The target was an exonuclease domain-containing protein from Spirochaetales, possibly a single domain of it. Its binding site combined loops with neighboring helices, and the binder was an 89-residue helical miniprotein.

Target: MKKSYCAIDFETGCYESASACAVGAARIRKGVVSEKFYSLIKPPAEMPILPRFTSLHGIDMEEVSEAPTFAELWPELSDFIGSDILLAHNAPFDKGVLQSVLEFYGLDYHAYTFECTVRLSRNRWPHLQNHKLNTLCQHLGIELNHHEALSDAMACAQIFLEAARV

Starting binder: QRPSTREETRRSLRRTFQILFKNGDEFEKDDVFEALRQMLERHGLPQRLEKLREALDQYFGNDLIREDELRRFQRFLERDENFREVIIN

This is the structural model for those sequences.
Amino acid sequence: MKKSYCAIDFETGCYESASACAVGAARIRKGVVSEKFYSLIKPPAEMPILPRFTSLHGIDMEEVSEAPTFAELWPELSDFIGSDILLAHNAPFDKGVLQSVLEFYGLDYHAYTFECTVRLSRNRWPHLQNHKLNTLCQHLGIELNHHEALSDAMACAQIFLEAARV
Amino acid sequence: QRPSTREETRRSLRRTFQILFKNGDEFEKDDVFEALRQMLERHGLPQRLEKLREALDQYFGNDLIREDELRRFQRFLERDENFREVIIN
């Protein structure tokens, strides 16, 4: 059985999991990132982006005003994921976001398999002071623009590939 | 606003903490309160806000909370007896 992987990262706009306002994804084939996906997302009207979230990721309501809703984006994103195993750095977060937005829009939840690069990196580099994305990127020499969804997804993919390397 | 089940409220509590941890390494006590306040109000539990404030103040002596301390507080709130006492009744 061929295992195919796609790294994914969501940015949220408030303390509701369905408030996704950006997504980045990186498809992994044959040991490299082969394709990338990025979109801003217009969150539900009742879940506006709060200023403290904007200060982290730079996204405000003006920037997402012309962006697709998650429901509009989902056909393209789901085609990009296909049947891949999803990788996320702290996978319970991104799994929760995906489940919440699908539920909010009444979309079918697919039984995606998630693997967590925090857990993989803890096993691979147990000596690091923590396994946050920036710590791992510094250790591995990966360039990171943290809190940008595509950069974070790319970093997640590269961490996974380095963890597999012996 | 329809009443939430216990299980729905537990899931929302867990997801609120997941958002907090995604977006910081150190946390202001008031920001933690605000996130949990919004969760309680979504589930029709604004009457629990004083209990939530009391629990937070009793658990944390300082306004700045380290990540490991906040993870311990999450586990405290998720235990059945504390979930009932602080979150739902």

The site included a loop carrying target C14 to S17, helical residues R52, F53, P92, F93 and G96, and polar groups such as N90, E103 and K132. All structures and binding effects here were computed, not measured. Each variant was built on the running best and compared with it.

## Variant 1: L20Y, A35V

Binder L20 in helix 1 and A35 in helix 2 both rested against target Y15. Enlarging them brought a large predicted loss, and no reliable pose emerged. The space around that tyrosine may have been too tight for the extra bulk.

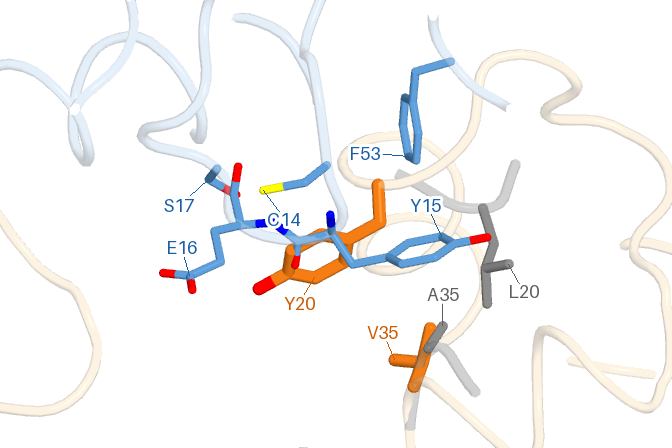
L20Y and A35V laid onto the earlier pose near target Y15, with old side chains gray, new ones orange and target residues blue. These views use one predicted model apiece and draw its polar contacts as dashes; the text follows the consensus of the predictions, so the two can differ.

## Variant 2: I19A, D25F

Binder I19, in helix 1, touched target Y15, E16 and F53, while loop residue D25 formed a salt bridge with target K132. The calculation strongly disfavored the pair and left the placement uncertain. Lost hydrophobic contact, the lost charge or both could have been responsible.

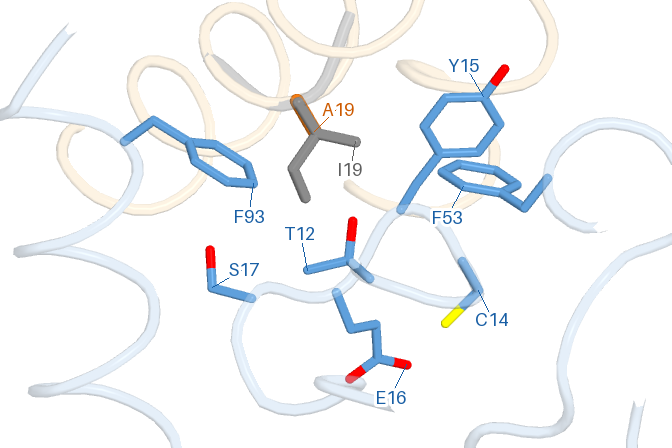
I19A overlaid on the earlier pose, near target Y15, E16 and F53.

## Variant 3: Q18V, I19K

Binder Q18 lay against target P92 and F93, next to I19. Predicted affinity fell sharply, with no dependable binding geometry. Burying lysine among aromatic rings was probably costly, though the valine may also have mattered.

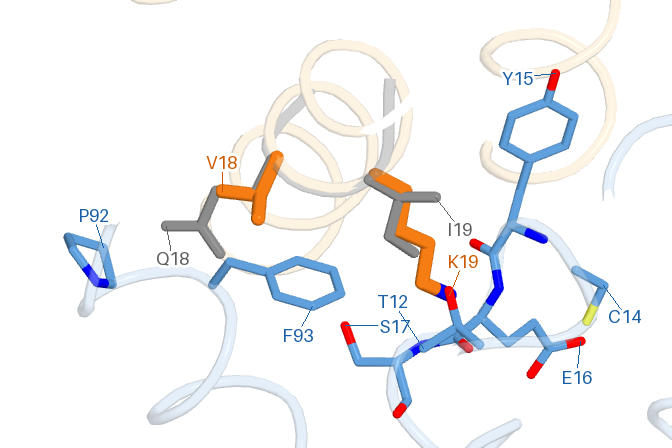
I19K and Q18V laid onto the earlier pose, near target Y15, P92 and F93.

## Variant 4: D25E, R42M, E67K

Binder D25 and E67 (helix 4) both paired with target K132, and R42 (helix 2) touched target E16. This variant came out far behind in the prediction and could not be placed reliably. Repulsion between the new lysine and K132 was one plausible cause.

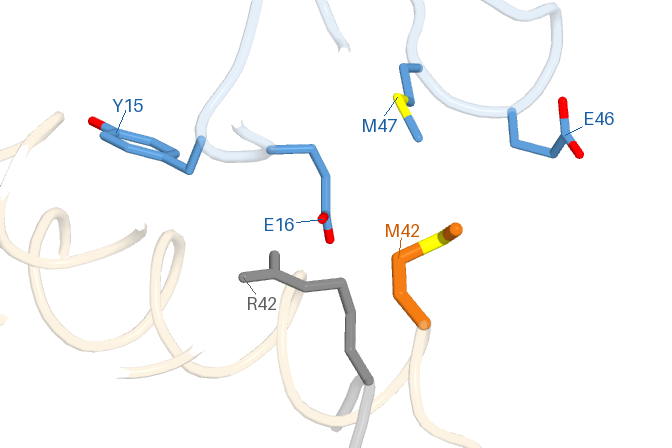
R42M near target Y15, E16, E46 and M47.

## Variant 5: E34V, L52V, A55V

Binder E34 in helix 2, like L52 and A55 in helix 3, had no stable contact with the target. The result was a predicted gain, and this became the running best.

V34 now met target Y15, while the other new valines stayed off the interface. Binder Q38 gained a hydrogen bond to the Y15 backbone and R11 a salt bridge with target E103, although N23 left target F53. Nonpolar cover for the tyrosine plausibly helped, but V34 was never tested alone.

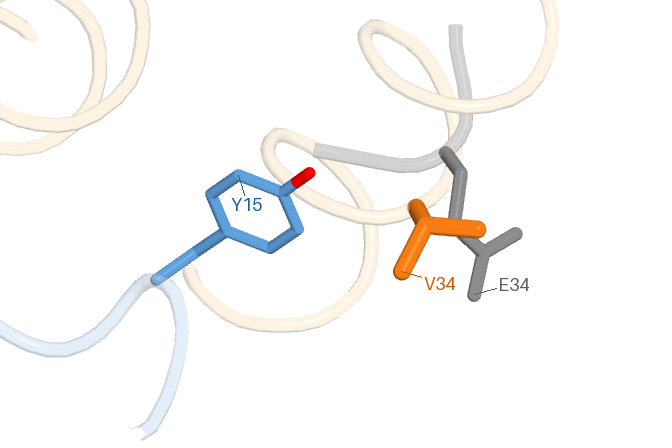
E34V beside target Y15.

## Variant 6: D25S, A35L

Binder D25 still paired with target K132, and A35 sat against target Y15. A large predicted loss followed, without a trustworthy pose. Serine removed a charge, and leucine may have crowded the tyrosine, as suspected for valine earlier.

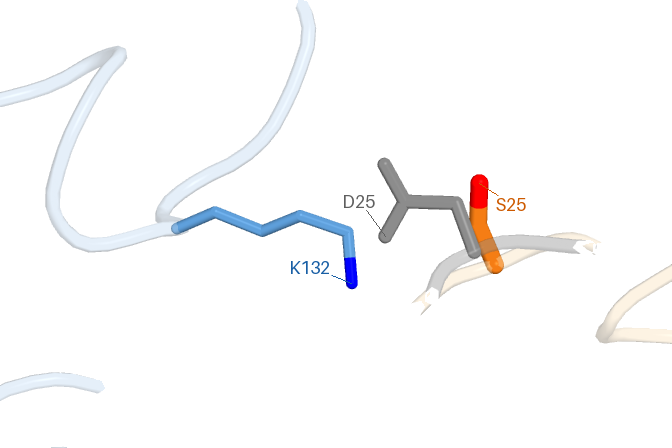
D25S superimposed on the earlier pose, beside target K132.

## Variant 7: I19V, Q38M

Binder I19 by now touched target Y15, E16, S17, F53 and F93. Q38, in helix 2, contacted target C14 and Y15 and made its backbone hydrogen bond. Predicted affinity rose greatly, and both changes were carried forward.

V19 kept those neighbors except E16, while M38 lay across C14, Y15 and E16. The hydrogen bond disappeared, as did binder R11's salt bridge and R42's contact with E16. A snugger nonpolar fit around the target loop probably outweighed these losses, though neither change could take sole credit.

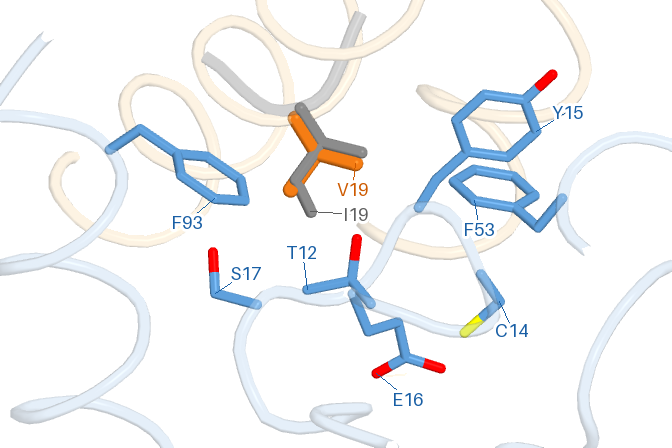
I19V among target Y15, S17, F53 and F93.

## Variant 8: R15M, K22R

In helix 1, binder R15 touched target S17 and G96, hydrogen-bonded to Q99 and S100, and formed a salt bridge with E103. Binder K22 paired with target D9 and leaned on F93. The prediction was essentially unchanged, so neither change was kept.

M15 gave up the polar links and lay against target S17, F93 and G96. R22 retained lysine's contacts and added target D94 and the H89 backbone. Gains and losses may have canceled.

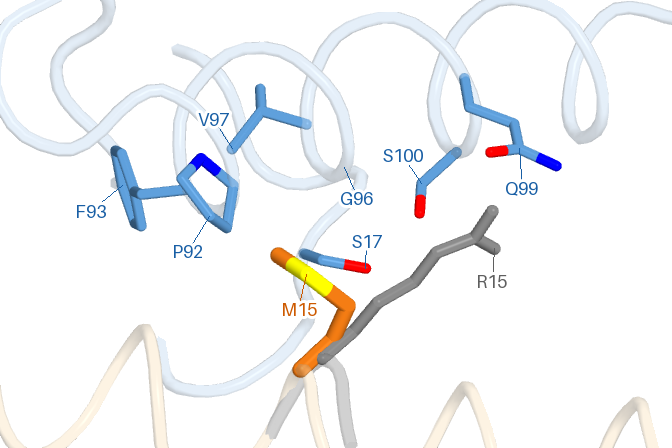
R15M near target S17, F93, G96, Q99 and S100.

## Variant 9: E67A, D80P

Binder E67 formed a salt bridge with target K132, whereas D80 in helix 5 had no lasting target contact. Predicted affinity held level, and the running best stayed. Neither new residue engaged the target, suggesting that this bridge was dispensable with binder D25 still present.

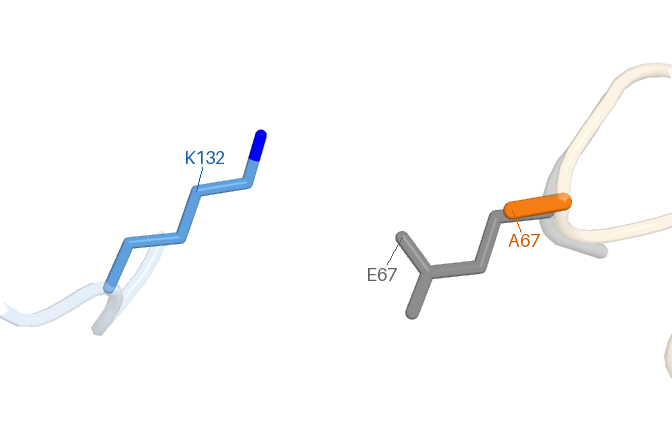
E67A near target K132.

## Variant 10: K22F, D31F

Binder K22 and D31 (helix 2) made salt bridges with target D9 and R52, respectively. The pair was heavily disfavored by the calculation. F22 still touched target F93 and F31 touched R52, but both bridges were gone. Bulky rings beside unpaired charges may have been a poor trade.

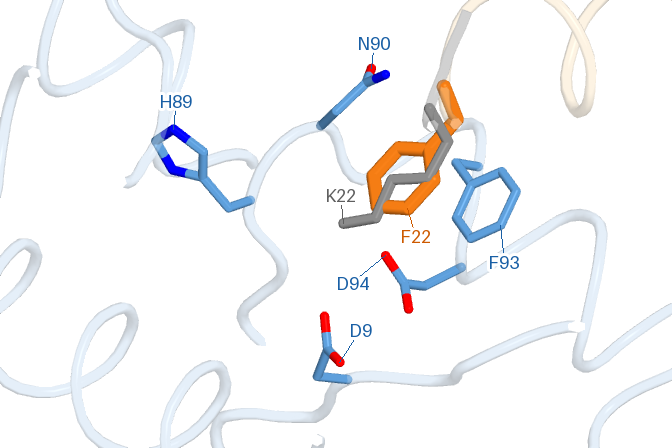
K22F near target D9, N90, F93 and D94.

## Variant 11: K22Q, N23L

Binder K22 linked target D9 and F93, and its helix 1 neighbor N23 touched target F53 and L56. This variant came out ahead in the prediction and became the running best.

Q22 stayed on F93 and traded the salt bridge for a hydrogen bond to target N90. L23 nestled against target Y15, R52 and F53, with a backbone hydrogen bond to R52. Leucine likely suited that aromatic patch while glutamine preserved a polar link, but their contributions were not separated.

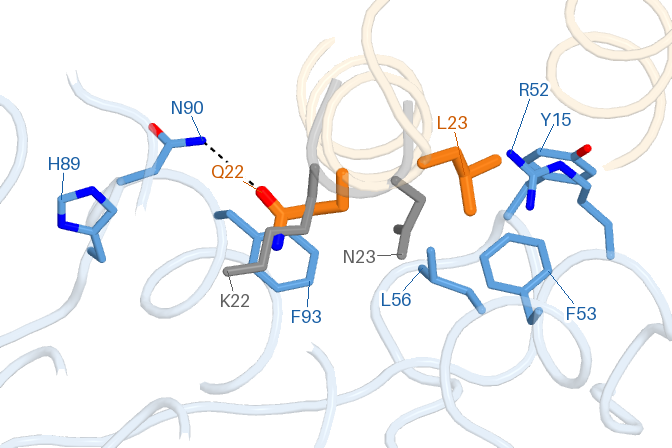
N23L and K22Q near target Y15, R52, F53, N90 and F93.

## Variant 12: R15T, Q18Y, M38E

Binder R15 reached target Q99, S100 and E103, Q18 lay on target P92 and F93, and M38 covered target C14 to E16. Predicted affinity dropped steeply.

T15 hydrogen-bonded to target S17 instead, Y18 kept glutamine's neighbors, and E38 only grazed the target. Binder Q22 also lost its bond to N90. Weaker cover of the loop, with an acid placed near target E16, probably contributed.

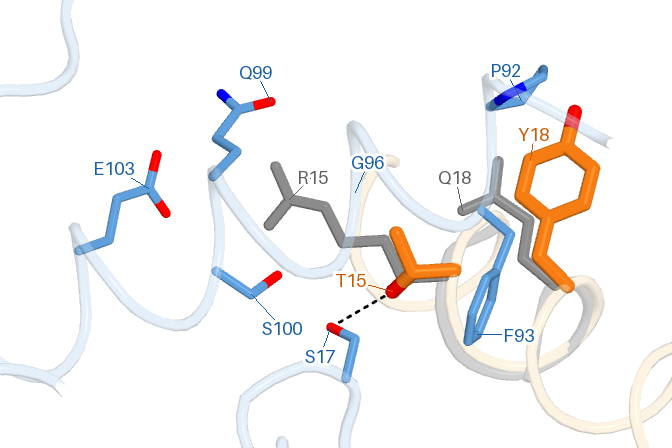
R15T and Q18Y near target S17, P92, F93 and E103.

## Variant 13: Q18F, Q22M, D31N

Binder Q18 touched target P92 and F93, Q22 bonded to target N90, and D31 now only brushed target Y15 and R52. The calculation showed a clear loss. F18 and M22 stayed against F93, and N31 remained marginal. Methionine could not replace the hydrogen bond to N90, which may explain part of the decline.

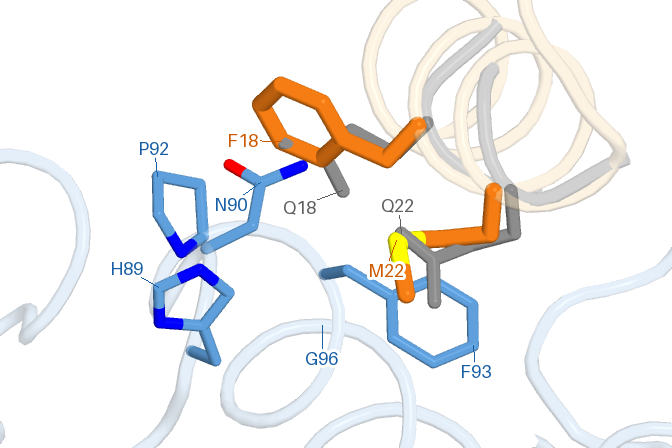
Q22M and Q18F near target N90, P92 and F93.

## Variant 14: Q18Y, Q22E

These changes again replaced binder Q18, on target P92 and F93, and Q22, bonded to target N90. The variant tied with the running best in the prediction and was not adopted. Y18 and E22 preserved those contacts, so an aromatic ring at 18 seemed tolerable, at least with the N90 bond intact.

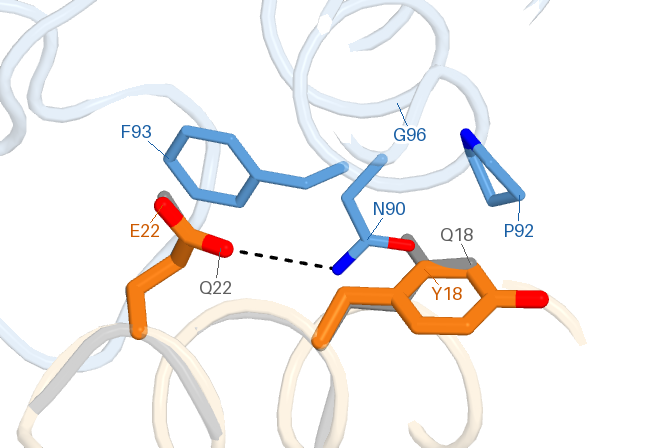
Q22E and Q18Y beside target N90, P92 and F93.

## Variant 15: R15F, Q18T, D25E

Binder R15 bonded to target Q99, S100 and E103, Q18 covered target P92 and F93, and D25 paired with target K132. Together the changes produced a large predicted loss.

F15 made only packing contacts, T18 no longer reached P92, and binder Q22 let go of N90. E25 kept its salt bridge, so the contacts pointed more toward disruption along helix 1.

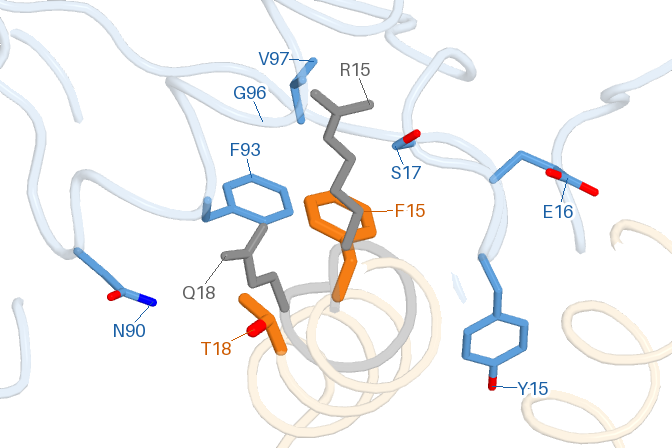
R15F and Q18T near target S17, F93, G96 and V97.

## Variant 16: L20I, D31Q, M38K

Binder L20 and M38 both pressed against target Y15, with D31 at the fringe. The calculation strongly disfavored this combination and found no convincing pose. A charge at 38 or altered branching at 20 could have spoiled the fit around the tyrosine.

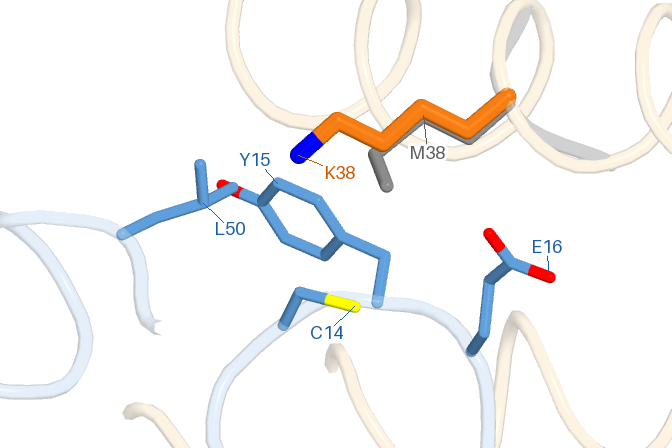
M38K laid onto the earlier pose, near target C14, Y15, E16 and L50.

## Variant 17: R15L, M38R

Binder R15 held its polar links to target Q99, S100 and E103, and M38 spanned target C14 to E16. The variant finished far behind in the prediction.

L15 touched only target S17 and G96, R38 made little contact, and binder Q22 lost its bond to N90. Like glutamate and lysine, arginine appeared a poor substitute for methionine, although each had come with other changes.

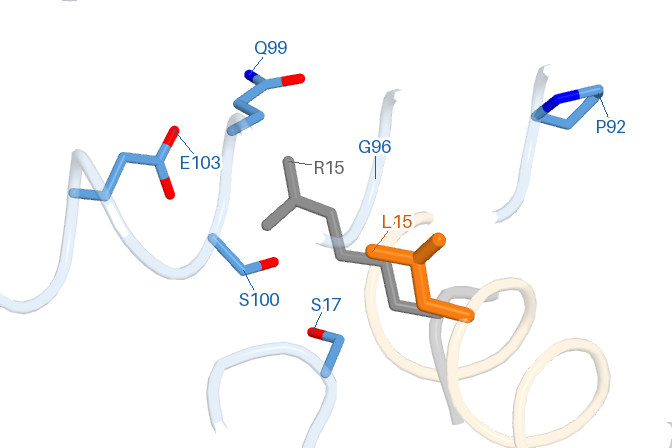
R15L near target S17, G96, Q99, S100 and E103.

## What the predictions favored

The best design was variant 11, carrying I19V, K22Q, N23L, E34V, Q38M, L52V and A55V. It had a confidently modelled interface and far higher predicted affinity than the start.

Final binder: QRPSTREETRRSLRRTFQVLFQLGDEFEKDDVFVALRMMLERHGLPQRLEKVREVLDQYFGNDLIREDELRRFQRFLERDENFREVIIN

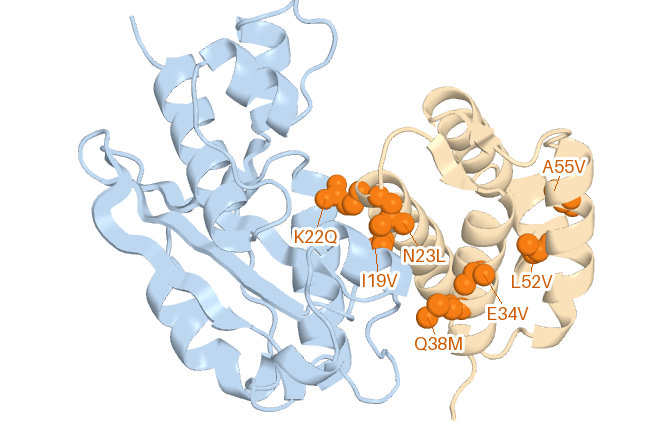
The final complex, with the target pale blue, the binder pale orange and side chains that differ from the start as orange spheres.

The predictions favored close nonpolar packing around target Y15, supplied by binder V19, L20, L23, V34, A35 and M38, with V19 and L23 also reaching target F53. Variants with a larger residue at 35, a replacement for L20, alanine or lysine at 19, or a charge at 38 were all disfavored.

Around that core, the calculation preferred a polar side chain at binder 22, such as glutamine bonded to target N90, and accepted glutamine or tyrosine at 18 against target P92 and F93. Binder R15, facing target E103, and D25, facing K132, looked worth keeping, although R15M was tolerated alongside K22R. Binder E67 seemed optional, but a positive charge there looked risky. Because changes always came in groups, these preferences at single positions remained inferences.